# Substitutions in a minibinder against a LytTR-type domain protein

The target was an HTH LytTR-type domain-containing protein from Bacteroidales, possibly a single domain of it: MPRLCINSRDELIIIDLEKVAYLRAQGNYTEVMYIEGQSLLLTLGLSRLETMIRDSMPKDRPGIFARMGRSLIINQRYLTRISVLNQKLTLSDRGKNAYSLSVPKDLLKGYKKAIAQAFASSAK

The starting design was a helical minibinder of 69 residues: SSVLDEEELIMLTGYAYASYQGDKKAFKEYARIVIEQLKKEGYSPEEIRRVKDVFRSLAKLLFGGEEDD

This is the structural model for those sequences.
Amino acid sequence: MPRLCINSRDELIIIDLEKVAYLRAQGNYTEVMYIEGQSLLLTLGLSRLETMIRDSMPKDRPGIFARMGRSLIINQRYLTRISVLNQKLTLSDRGKNAYSLSVPKDLLKGYKKAIAQAFASSAK
Amino acid sequence: SSVLDEEELIMLTGYAYASYQGDKKAFKEYARIVIEQLKKEGYSPEEIRRVKDVFRSLAKLLFGGEEDD
């Protein structure tokens, strides 16, 4: 189970990546949203966090966290719905918790196609 | 059968799309690295072919104005 360790001069923050639903840029900060509803605000940029996440993951496994434009990284294990019409995707634990996130339409349209294509390939 | 289970193959596809949609060279290098790793770990040619087909289809989606043979 991968954990991200963010060590600064005054603070050590340990993030259980399996429980993270998404990360979202907010100016110079990044919001980390846990699937269960707690959030954490980090003073690191989203791109730096993306690199740290990639480096903390096993090298022989698929990337679980996918970048959805300049401001959003999602945990694909929680992906349950894509609506191109509404320009949203849904992350859910398939229980009480669900998050609807805005994604630019062209990016979302291509992502939906890529996911659908992968399902079709798996069925053969 | 599948080299990766269905969930892993779907996540691999989504990750590759999101990470490399604007960089054909990096996409091809990522695909090469993945295929070489599968060969090193002893996956069957049939399983490796399925992953190659996924990458080929994804390349078309991402970069579809330039065809490679």

The binder's first helix lay across the site. On one side, binder I10, T13 and Y17, joined by L61 from the third helix, met a largely nonpolar helical face running from target L107 to F119. On the other, binder E8, L12 and Y15 met the target loop around R61, P62 and G63, while binder E7 and M11 reached the patch formed by target Q76 and R77.

All structures and binding effects described here were computed, not measured. Each step was made from, and compared with, the best design so far, called the parent.

## The first helix and its neighbours

Step 1, A18V, left predicted binding about the same. Binder A18 had only grazed target A66, R67 and M68, whereas the larger valine rested against A66, M68 and Y111. However, binder Y17 lost its packing and hydrogen bond with target L107. The gain and loss may have cancelled, and alanine stayed.

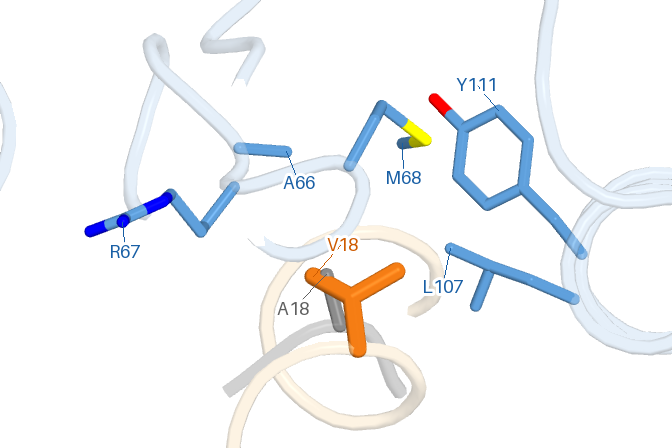
A18V beside target A66, M68 and Y111, with the old side chain in gray, the new one in orange and target residues in blue. The close-ups each come from a single predicted structure, whose polar contacts are dashed; the description keeps to bonds found in a majority of the models.

Step 2 tried M11F, which came out level with the parent in the prediction. Like methionine, the ring lay against target I64, Q76 and R77, and the binder backbone still hydrogen-bonded to Q76. A new contact between binder L4 and target P62 brought no clear benefit, so the parent was unchanged.

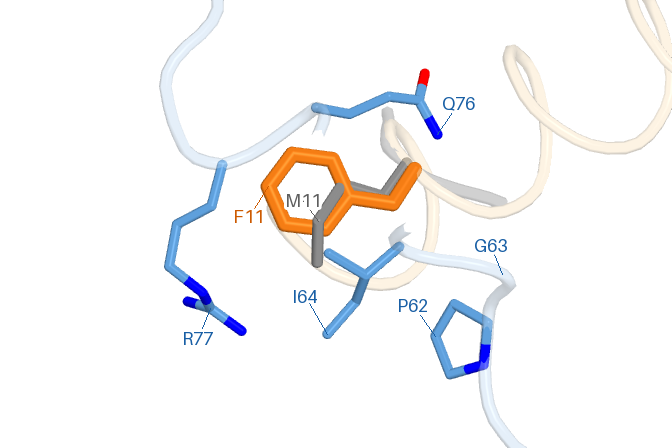
M11F with target P62, I64, Q76 and R77.

Step 3 combined I10R and Y15I, and the modelled interaction got far weaker. Binder I10 had sat against target I115, A118 and F119, and binder Y15 against target G63. The variant could not be placed reliably, so its contacts were unknown. A charge on that nonpolar patch and the loss of the aromatic ring were both plausible causes, which this step could not separate.

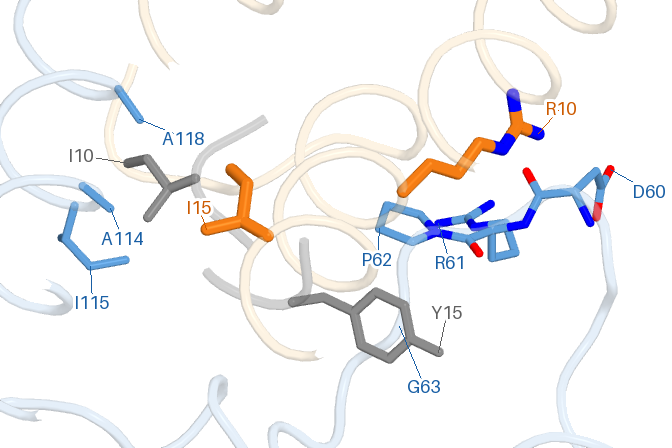
The I10R and Y15I variant laid onto the parent's pose, near target P62, G63, I115 and A118.

In step 4, E8Q made no appreciable difference to the prediction and was not kept. Glutamine preserved the contact with target P62 but, being neutral, gave up the salt bridge to target R61. That ion pair apparently contributed little, as is common where water competes for surface charges.

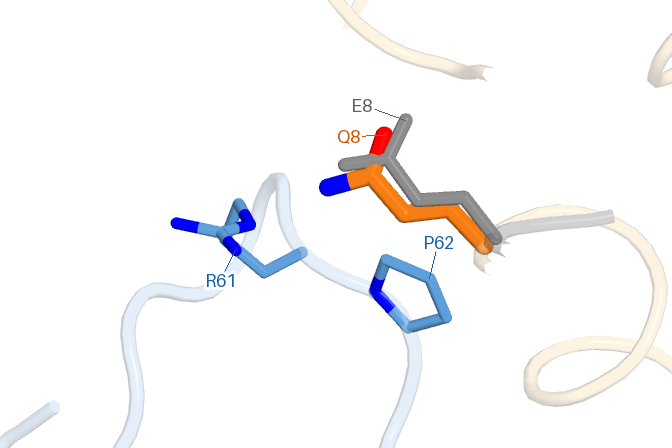
E8Q next to target R61 and P62.

With M11L in step 5, the modelled interaction held steady. Leucine kept the packing with target Q76 and R77 and the backbone hydrogen bond, but touched target P62 in place of I64. Binder Y17 also stopped packing against target L107. The branched side chain seemed an adequate replacement without any advantage, and methionine remained.

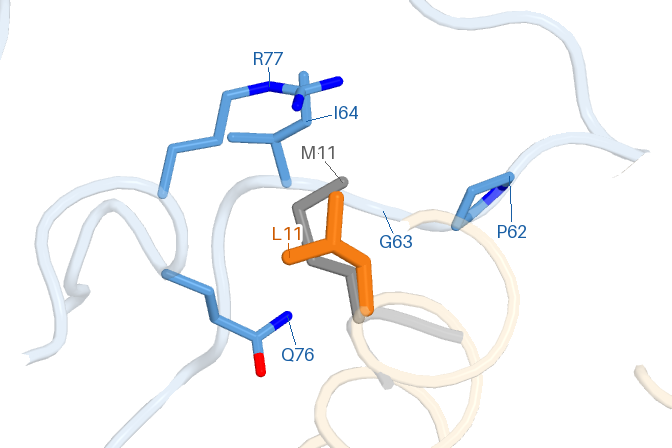
M11L among target P62, I64, Q76 and R77.

Step 6, Y15D, was predicted to impair binding severely. The tyrosine had rested on target G63, and with aspartate no dependable binding arrangement emerged. Glycine leaves its backbone open to a flat ring, which a short, charged side chain would probably cover poorly. Position 15 was therefore sensitive on its own, despite its modest contact.

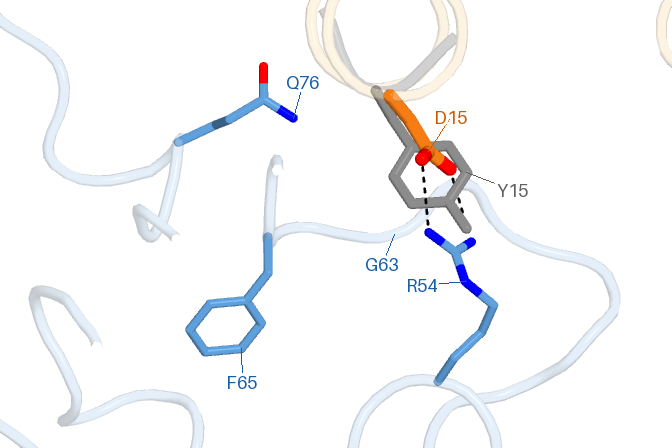
Y15D with target R54, G63, F65 and Q76.

Step 7 paired G14A in the first helix with L61F in the third, and came out far behind in the prediction. Binder G14 had lightly touched target A66, Q76, Y111 and I115, while binder L61 had leaned on target K113 and A114. The variant had no trustworthy placement. Both substitutions added bulk, so either could have held the surfaces apart.

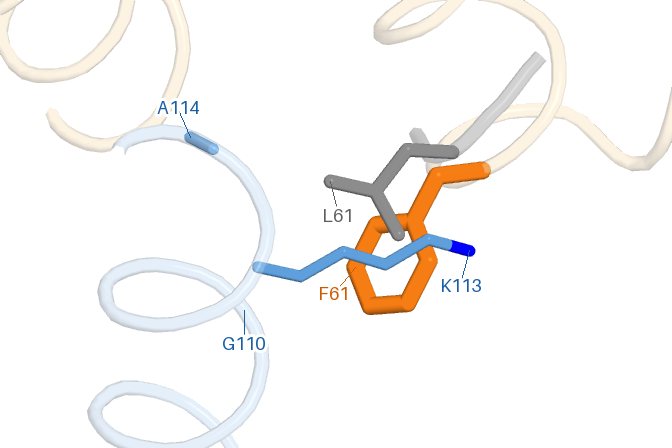
L61F beside target G110, K113 and A114.

## Along the target's helical face and the rim of the site

Step 8 introduced I10M and Q21K, which together were predicted to improve binding. Methionine kept isoleucine's contacts with target I115 and F119 but lost A118. In the loop after the binder's first helix, lysine settled against target L107, which glutamine had only brushed. Flexible methionine may have fitted the nonpolar patch better, and lysine's long hydrocarbon stem can cover a leucine. Neither was tested alone, and both went into the new parent.

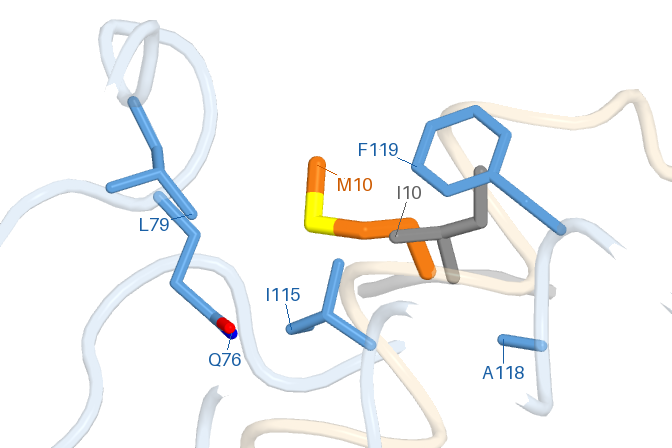
I10M with target I115, A118 and F119.

In step 9, Y30K in the binder's second helix made the modelled interaction much weaker. The tyrosine had hardly reached target R61, yet the lysine variant could not be positioned with confidence. So slight a contact did not explain the result. Repulsion from the arginine or disturbed packing within the binder were possibilities, and tyrosine was retained.

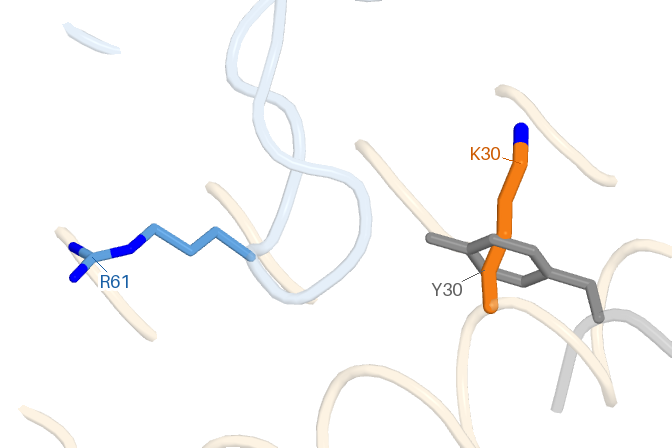
Y30K near target R61.

Step 10, E7D, neither improved nor impaired predicted binding to any clear degree. The shorter acid lost the salt bridge to target R77 and found no steady partner, while binder Y17 lost its packing against target L107. As at position 8, an ion pair near the start of the first helix looked dispensable. The parent kept E7.

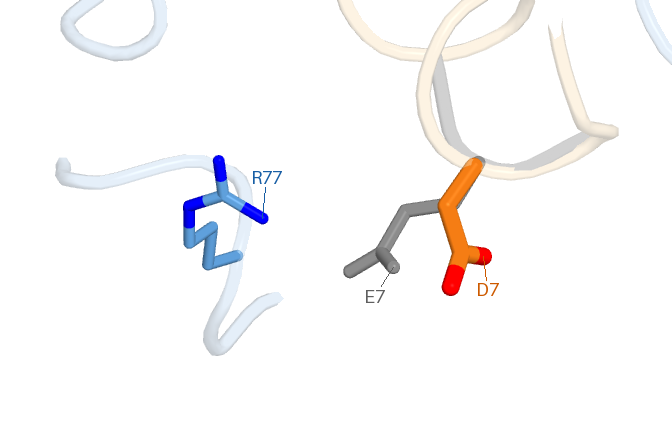
E7D next to target R77.

Step 11 made T13A, which came out ahead in the prediction. Threonine had pressed against target A114 and A118, whereas alanine only skimmed them. Elsewhere, binder E8, Y15 and V54 gained packing with target P62, F65 and A118, respectively. Binder E6 lost target S122, binder M11 lost target I64, and the salt bridge from binder E7 to target R77 disappeared.

Removing a branched, partly polar side chain opposite the target's alanines may have let the helices settle together more comfortably. Alanine also favours helix formation more than threonine does. A13 joined M10 and K21 in the parent.

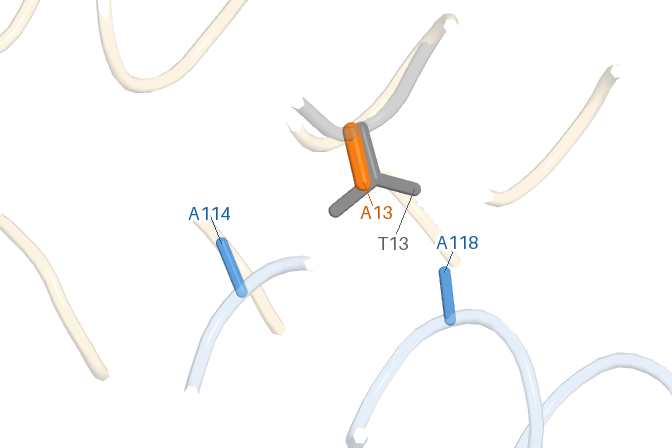
T13A facing target A114 and A118.

Step 12 brought in M10F and Y17L, and the pair was predicted to impair binding greatly. In the parent, binder M10 had contacted target I115 and F119, and binder Y17 had covered target G110, Y111 and A114. No reliable complex was obtained for the variant. A rigid ring might have crowded position 10, or leucine might have failed to replace tyrosine's broad face.

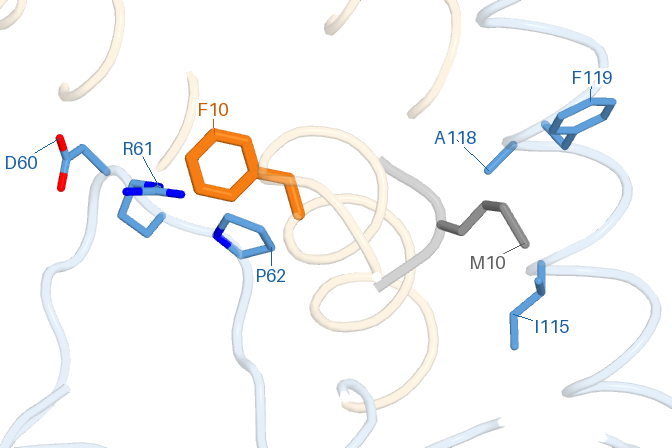
M10F in the variant laid onto the parent's pose, with target I115, A118 and F119.

G14A with S57R, in step 13, fell far behind the parent in the prediction. Alanine packed against target Y111, which glycine had only grazed. In the third helix, the backbone of binder S57 had hydrogen-bonded to target Q117, whereas arginine bonded to that residue's backbone and touched target A120. Binder L58 gained contact with target Q117, but binder L9, K21 and V54 lost target S122, L107 and A118, respectively.

Such scattered losses suggested that the binder had shifted. G14A was shared with step 7, making its added methyl group a reasonable suspect, although it was never tested alone.

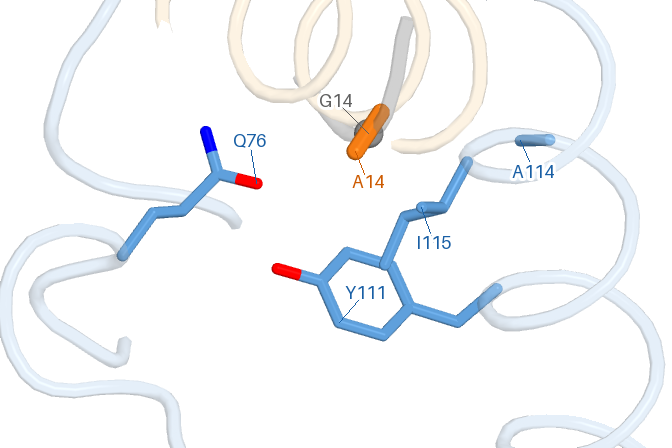
G14A among target Q76, Y111, A114 and I115.

## Around target Q76 and Y111

Step 14 combined M11F with V54L in the third helix, and predicted binding was essentially unchanged. Phenylalanine kept the contacts with target Q76 and R77 and exchanged P62 for I64, while binder position 54 moved from target A118 to Q117. Binder Y17 gained a hydrogen bond to the backbone of target L107, and binder S57 gained packing and a hydrogen bond with target Q117. Against that, binder E8, Y15 and E41 lost their packing with target P62, F65 and D60. Neither substitution was adopted.

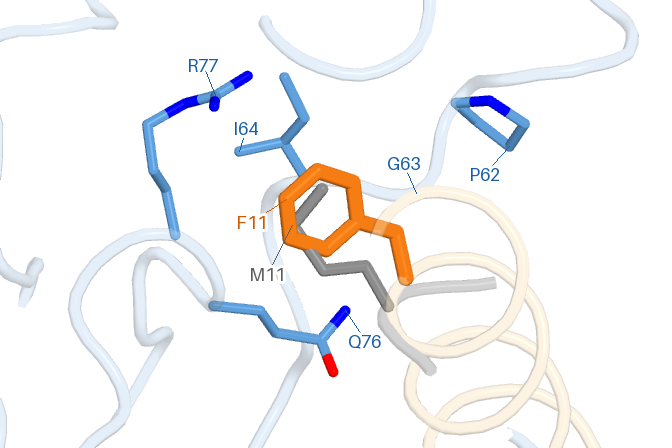
M11F beside target P62, I64, Q76 and R77.

Step 15 tested M11F alone, and the modelled interaction got weaker. The ring again traded target P62 for I64. Binder E6, E7 and Y17 gained interactions with target S122, R77 and L107, but the packing that binder E8, Y15 and V54 had acquired in step 11 was lost.

The same substitution had been neutral in step 2, so its effect depended on the surrounding sequence. Phenylalanine may have undone a fit that the starting design never had, with V54L compensating in step 14. Methionine stayed.

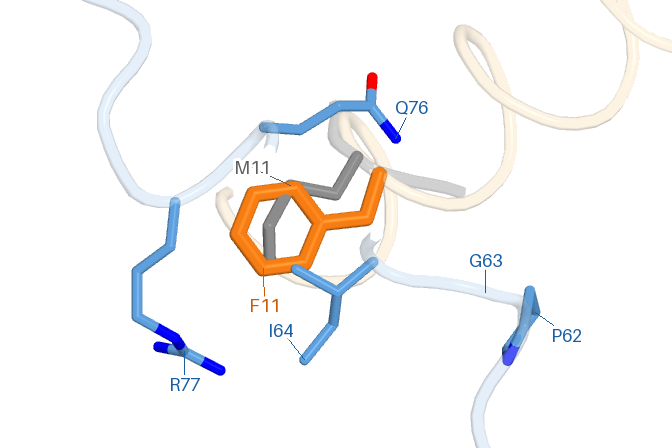
M11F with target P62, G63, I64, Q76 and R77.

In step 16, Y17R came out far behind in the prediction. Tyrosine had lain across target G110, Y111 and A114, and the arginine variant had no convincing position on the target. That shallow, uncharged patch probably suited a ring better than a flexible cation, especially with target lysines nearby. Loss of the ring could also have contributed in step 12.

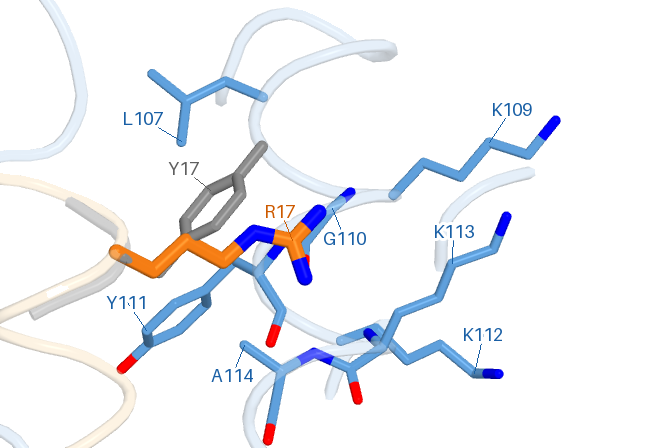
Y17R laid onto the parent's pose, near target K109, G110, Y111, K113 and A114.

Step 17 paired M11L with Q37E in the second helix, leaving the modelled interaction about as strong as before. Leucine reproduced methionine's contacts with target P62, Q76 and R77. Glutamate remained against target D60 but lost K59. Binder E7 and E8 gained salt bridges to target R77, and binder Y17 a hydrogen bond to the backbone of target L107. Meanwhile, binder Y15, E41 and V54 lost packing with target F65, D60 and A118. The exchange apparently balanced out, and the parent stood.

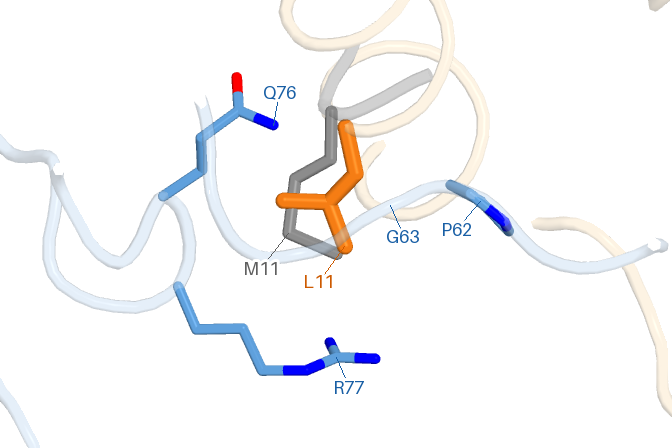
M11L next to target P62, G63, Q76 and R77.

## The interface as a whole

The best design was the parent established in step 11, carrying I10M, T13A and Q21K. It came out far ahead of the starting design in the prediction, and its interface was modelled with confidence.

Its sequence was: SSVLDEEELMMLAGYAYASYKGDKKAFKEYARIVIEQLKKEGYSPEEIRRVKDVFRSLAKLLFGGEEDD

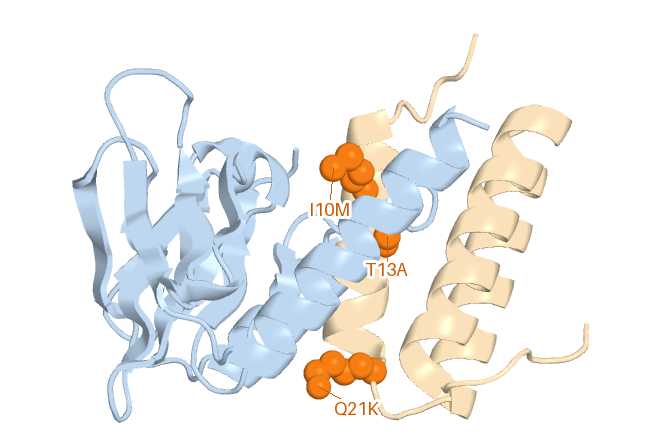
The final complex, with the target in pale blue, the binder in pale orange and side chains that differ from the start as orange spheres.

The predictions favoured a first helix with small residues in the middle of its binding face and larger ones around them. Alanine suited binder position 13, opposite target A114 and A118, and glycine was the safer choice at 14. Tyrosine was favoured on either side: binder Y15 covered target G63 and F65 and hydrogen-bonded to target R54, while binder Y17 covered target G110, Y111 and A114.

Binder positions 10 and 11 did best with nonpolar side chains. M10, against target I115 and F119, was favoured in combination with binder K21, against target L107. At position 11, methionine and leucine served about equally beside target Q76 and R77, whereas phenylalanine was neutral at best. Binder V54, L58 and L61 extended the nonpolar cover along the target helix, and binder Q37, E41 and Y43 met the loop at target D60.

The predictions argued most directly against replacing the binder's tyrosines with charged residues, as in Y15D, Y17R and Y30K. Paired substitutions also cast suspicion on extra bulk at position 14 and on arginine or phenylalanine at 10. Salt bridges from binder E7 and E8 seemed to matter little, so the modelled preference was for close nonpolar and aromatic packing around a small-residue centre.